User: The target is a phospholipase from Pseudonocardiaceae, or possibly one domain of it: MPASALRRTLRGAVGTAAVTVTLFLGSGVAPAASAQEITDDYLYDLSLSQFSTTRATAPHSDVLDWSSDACSWSPDKPLGYDFTAACHRHDFGYRNYKSQSRFTEANRKAIDDNFHADMKTICAGRWQCDGAAWTYYQAVRQFGAS

The starting design is a 63-residue minibinder: MTKKEKEELKKKLKKTYEELREELIKYFKEQPDPDEEDMKEILELLAMFEMKAYKKIENAEDQ

The two are predicted to dock like this:
Amino acid sequence: MPASALRRTLRGAVGTAAVTVTLFLGSGVAPAASAQEITDDYLYDLSLSQFSTTRATAPHSDVLDWSSDACSWSPDKPLGYDFTAACHRHDFGYRNYKSQSRFTEANRKAIDDNFHADMKTICAGRWQCDGAAWTYYQAVRQFGAS
Amino acid sequence: MTKKEKEELKKKLKKTYEELREELIKYFKEQPDPDEEDMKEILELLAMFEMKAYKKIENAEDQ
């Protein structure tokens, strides 16, 4: 995903110039981290557990949309498996990409693929859970474009 | 969306979900000692999603 390439290019500026940070008198923004870069970091570079911890404090809420209705489009937790954390990150991806005018079909697919991967992490190799996760993935592929 | 366009989308949706059900059933049969109650529960989940997609097509604006 483009986030890892952008992360390497842009975030290195902070670590390179600890002394020159005092010389950024004209900079009103944290070193080059845009809302888009922060969104992509949280979507694609954090573990799901790290995302959930980060979400609890809702950082950068002036530019990021942390709202979520979790998995409300799904009435049941299949086989008792709780995909709430994955749904939170999926909502985060959709809502922030929409507000940033980046919600293309290609980007939606990437967010949905990440959602599938997040659910499979929750499943931890349990094949019944993987079946449920696959079903949720197919649902967002079919519904989410609207 | 016209009534004809809605019916065409419903037909495509039905075919899509038939293929998804077949793939899911195949997946379960490939597992060691698959639990048929677990398979039934996940098939019901898939059917619920099909119903929601169908309802979305029915409720689409007529323009």

Where does it sit?

Reply: Its two helices lie against a helical stretch of the target from W127 to F143, and against the loop residues W73, S74, P75, P78 and L79. All structures and binding effects here are computed, not measured, and may be mistaken.

User: Round 1 is E41S. The binder's E41 touches the target's L79 and hydrogen-bonds to its backbone. True or false: serine strengthens predicted binding.

Reply: False; it is essentially unchanged, so the starting design remains the running best. S41 still touches L79 without the hydrogen bond, which suggests that bond is worth little.

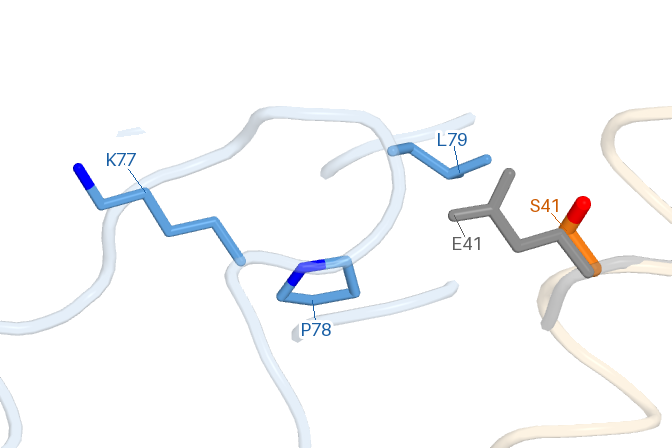
E41S beside the target's P78 and L79, with the old side chain gray, the new one orange and target residues blue. Only one of the repeated predictions is pictured each time, with dashes for its possible hydrogen bonds; the discussion ignores those that don't recur across predictions.

User: Round 2 pairs L20A with M48F. L20 rests against the target's W134 and Q138, and M48 against P75. Is this predicted to be a stronger binder than the running best, or a weaker one?

Reply: A weaker one. A20 keeps W134 but loses Q138, while F48 stays on P75. Shrinking the leucine may leave a gap, though the bulkier F48 could also be responsible.

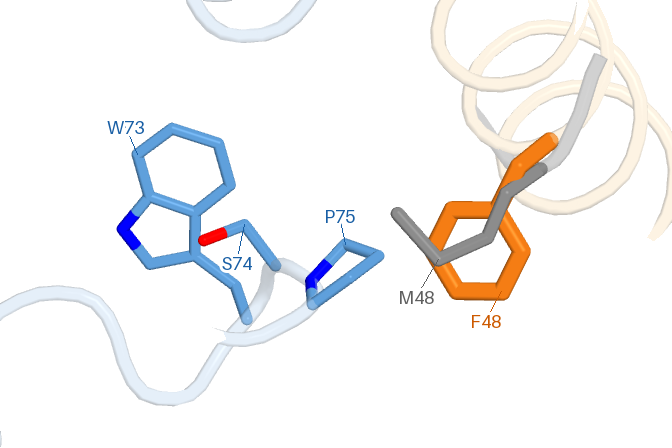
M48F with the target's W73, S74 and P75.

User: Round 3 makes L45A and K52R. L45 contacts the target's P78, T135 and Y136, and K52 contacts W73. Is the modelled binder worse afterward?

Reply: Yes, it binds worse in the model. A45 only grazes P75, while R52 adds a hydrogen bond to W73's backbone. Losing a leucine that bridges the target's loop and helix is the likelier cause, but neither substitution is tested alone.

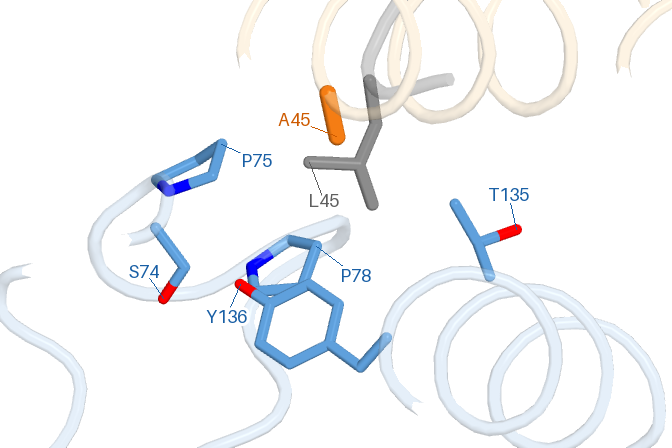
L45A with the target's P75, P78, T135 and Y136.

User: For round 4, imagine the running best with only E23K and Q31L. E23 lies against the target's W134, and Q31 against W127. How would predicted affinity compare?

Reply: It is far lower, and the binder has no reliable placement, so there are no new contacts to interpret. Reversing a charge or making a polar loop residue greasy could each be disruptive.

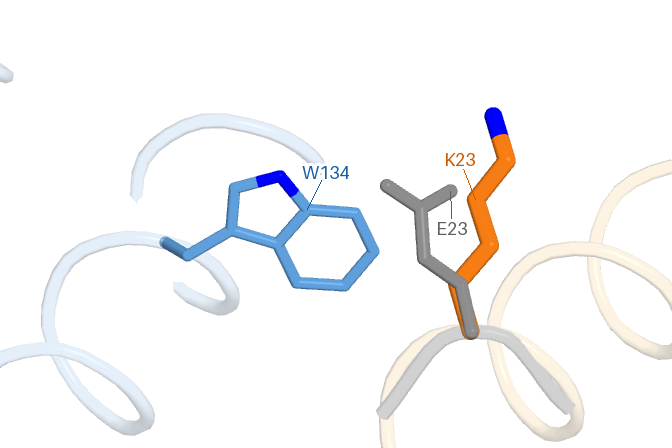
E23K with the target's W134.

User: Round 5 brings E44D and A53E. E44 has no consistent contact with the target, and A53 touches its F143. True or false: the pair strengthens predicted binding.

Reply: True, and this becomes the running best. D44 stays clear of the target and E53 still meets F143. The binder's Y27 gains G131 and M48 gains S74, while D38 loses a hydrogen bond to Q128. Glutamate's longer chain may cover more of the F143 ring, but the credit belongs to the pair.

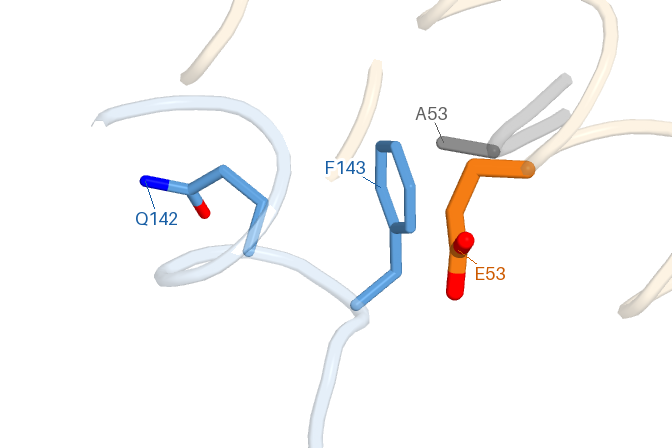
A53E with the target's Q142 and F143.

User: Round 6 is T16L, where the threonine touches the target's Q142. Does the prediction make it stronger or weaker than the running best?

Reply: Weaker. L16 still touches Q142, while the binder's M48 loses S74. A small polar side chain may suit the neighboring glutamine better than leucine does.

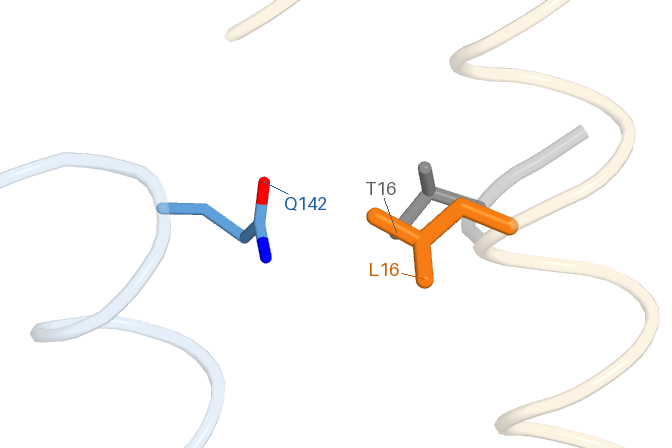
T16L with the target's Q142.

User: Round 7 combines E23L and L24M, both at residues touching the target's W134. Is the binder expected to be worse?

Reply: Yes, far worse. Both new residues still touch W134, and M24 also reaches G131, which the binder's Y27 loses. The contacts don't explain so large a drop.

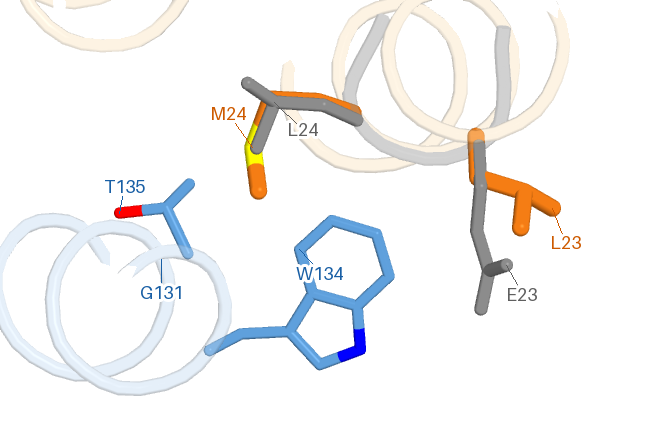
E23L and L24M with the target's G131, W134 and T135.

User: In round 8, suppose the only differences are Q31L and F49L. Q31 touches the target's W127, while F49 sits among W73, S74, T135, Y136, A139 and F143. What happens to computed affinity?

Reply: It falls sharply. L31 keeps W127, but the binder's Y27 and F28 lose it, and L49 retains only W73 and S74. Leucine probably cannot fill the phenyl ring's space, although Q31L also appears in round 4's large decline.

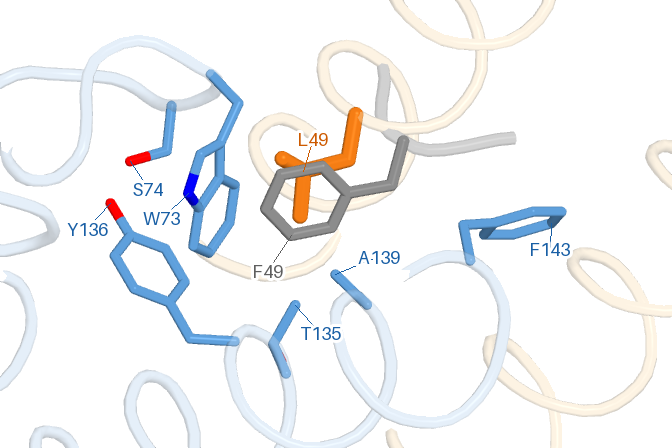
F49L with the target's W73, S74, T135, Y136, A139 and F143.

User: Round 9 is E41A, replacing the glutamate that touches the target's L79 and bonds to its backbone. True or false: predicted binding strengthens.

Reply: True, so E41A joins E44D and A53E in the running best. A41 keeps the L79 contact without the bond. Nearby, the binder's P34 and D38 gain W127, and D38 regains its hydrogen bond to Q128. Alanine is less polar than serine and favors helices more, which may explain why it helps where serine makes no clear difference.

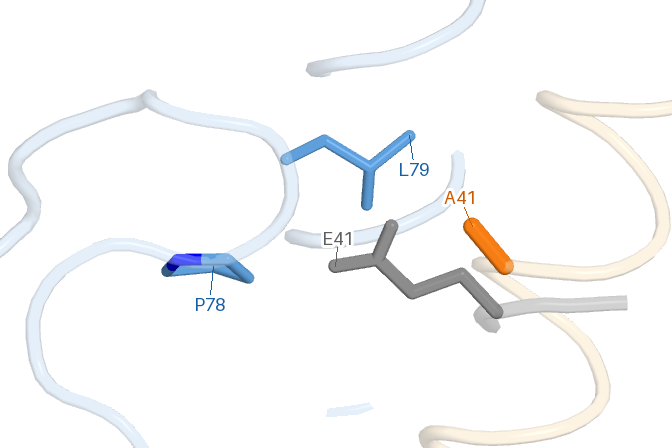
E41A with the target's P78 and L79.

User: Round 10 tries L20Y, at the leucine against the target's W134 and Q138. Stronger or weaker in the model?

Reply: Weaker, even though Y20 keeps both contacts and hydrogen-bonds to Q138 and Q142. Elsewhere, the binder's D38 loses W127 and L45 loses P78. The larger ring may shift the binder, and exposed hydrogen bonds often gain little because they replace bonds to water.

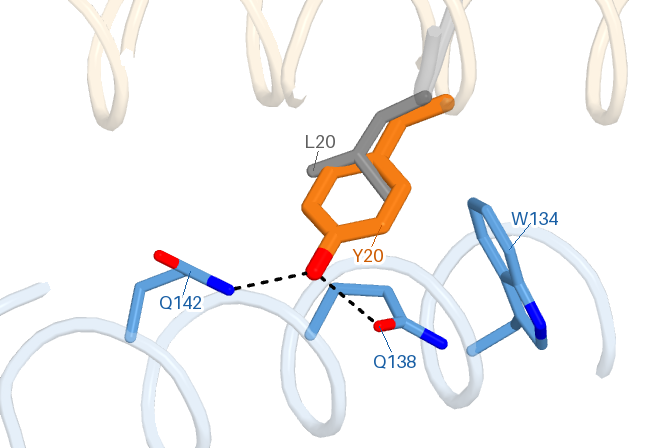
L20Y with the target's W134, Q138 and Q142.

User: Round 11 makes E23M and Y27R. E23 touches the target's W134, while Y27 lies against W127 and hydrogen-bonds to its backbone. Is predicted binding worse than the running best's?

Reply: Yes, much worse, and no convincing bound arrangement emerges. Arginine may be a poor substitute for a ring beside tryptophan, but E23M could contribute too.

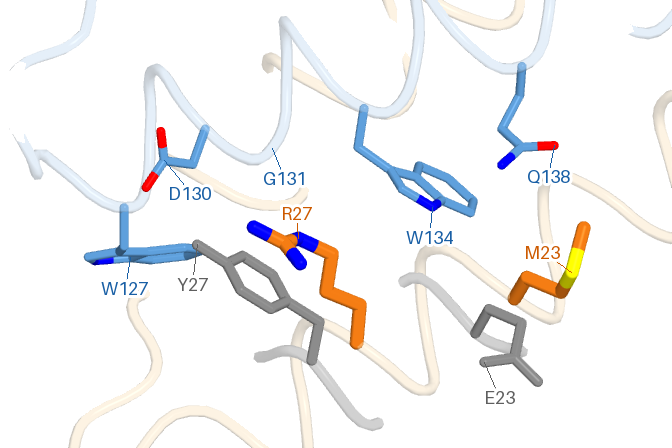
E23M and Y27R with the target's W127, G131 and W134.

User: For round 12, picture E23Q alone, at that same contact with the target's W134. How would the expected affinity compare?

Reply: It is comparable, so the running best stands. Q23 still touches W134. Glutamine keeps glutamate's shape and polarity, suggesting that the negative charge itself is dispensable.

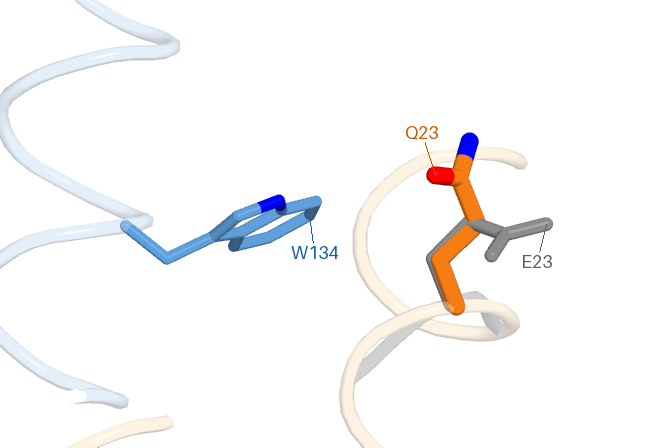
E23Q with the target's W134.

User: Round 13 pairs F49L with E53S. F49 contacts the target's W73, S74, T135, Y136 and A139, and E53 contacts F143. True or false: modelled binding improves.

Reply: False; it gets far weaker. S53 still touches F143, but L49 keeps only T135 and A139. Leucine holds the loop side in round 8 and the helix side here, so spanning both seems to take the larger ring. Each case includes another substitution, however.

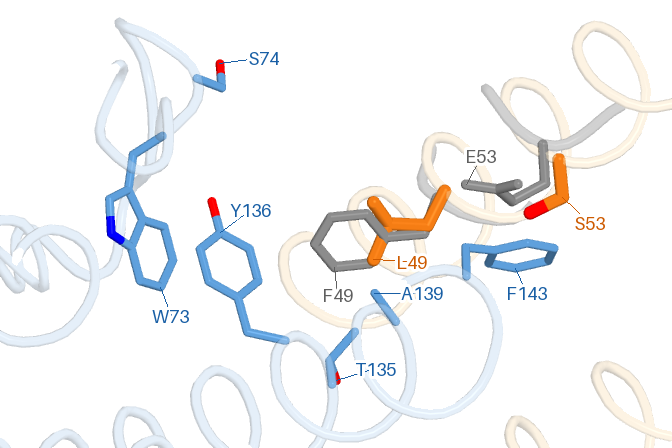
F49L and E53S with the target's W73, S74, T135, Y136, A139 and F143.

User: Round 14 introduces L13W and Y27V. L13 touches the target's F143, and Y27 has its ring contact and backbone bond with W127. Which describes the prediction, stronger or weaker?

Reply: Much weaker, with no dependable position for the binder. Valine has neither tyrosine's ring nor its hydroxyl, and tryptophan may crowd position 13. Either could account for it.

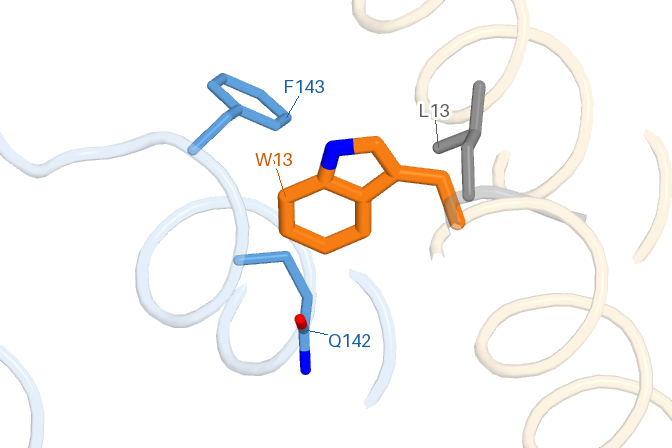
L13W with the target's Q142 and F143.

User: Round 15 is I42Y. The isoleucine nestles against the target's L79, Q128 and G131. Is the computed binder worse for it?

Reply: Yes, by a wide margin. Y42 touches L79, G131 and A132 and hydrogen-bonds to Q128's backbone, but the binder's P34 and D38 lose W127. Glycine lets a partner helix come close, and tyrosine probably takes too much room there.

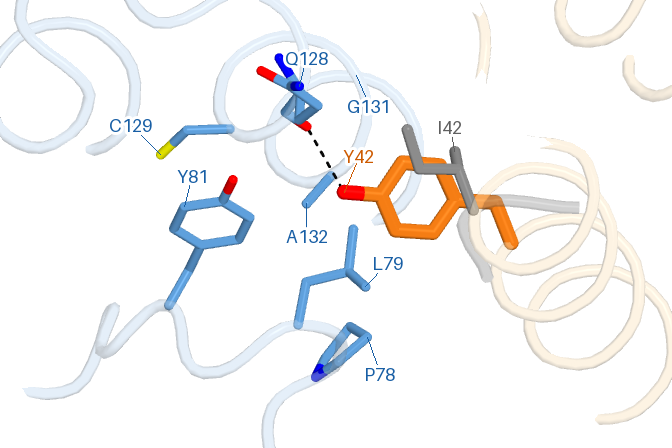
I42Y with the target's L79, Q128, G131 and A132.

User: In round 16, imagine only D38S and K56R. D38 touches the target's W127 and Q128 and hydrogen-bonds to the latter, while K56 now has no lasting contact. How would predicted affinity compare?

Reply: It is higher, making this the running best. S38 keeps both contacts without the hydrogen bond, and R56 makes no consistent contact. An uncharged residue may be easier to tuck beside W127, though an indirect effect of R56 is possible.

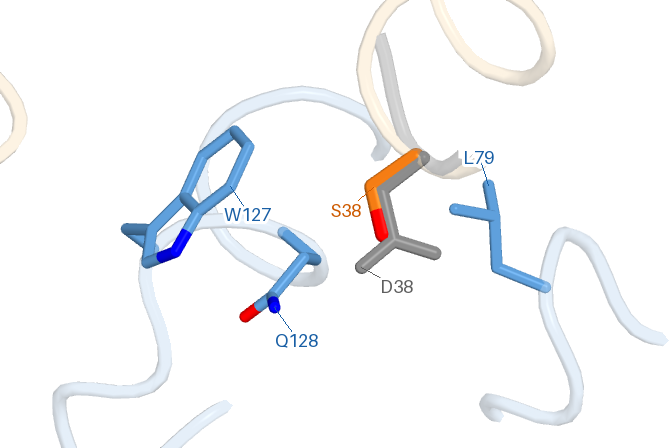
D38S with the target's W127 and Q128.

User: Which design comes out best overall?

Reply: The one carrying D38S, E41A, E44D, A53E and K56R. It is predicted to bind far better than the start, with a confidently modelled interface.

Its sequence is: MTKKEKEELKKKLKKTYEELREELIKYFKEQPDPDEESMKAILDLLAMFEMKEYKRIENAEDQ

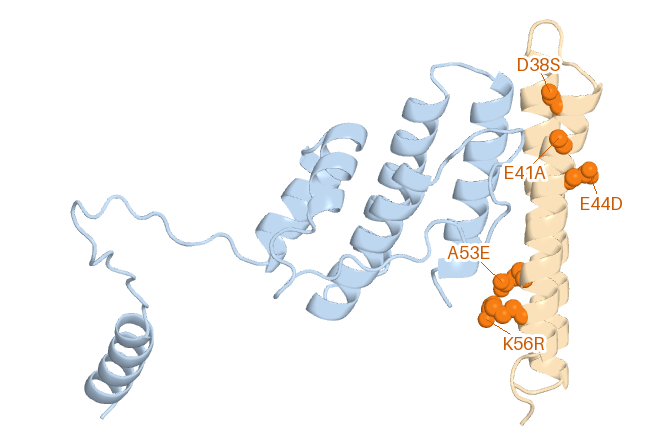
The final complex, with the target pale blue, the binder pale orange and side chains that differ from the start as orange spheres.

User: What does this target want from a binder?

Reply: The predictions favor a closely fitted, mostly nonpolar core. On the binder's second helix, that means an aromatic F49 spanning the target's W73 and Y136, a compact I42 against L79 and G131, and L45 beside P75 and P78. On the first, it means Y27 against W127, with leucines at 20 and 24 against W134. The evidence for positions 24, 27, 45 and 49 comes only from paired substitutions.

Around that core, the models favor alanine at 41, threonine at 16, and glutamate or glutamine at 23. Serine at 38 and glutamate at 53 each belong to a favorable pair, while Q31 is safer left polar.

They argue against shrinking the core side chains, making the polar rim greasy, or putting tyrosine at 20 or 42. Here, shape appears to matter more to predicted binding than added hydrogen bonds.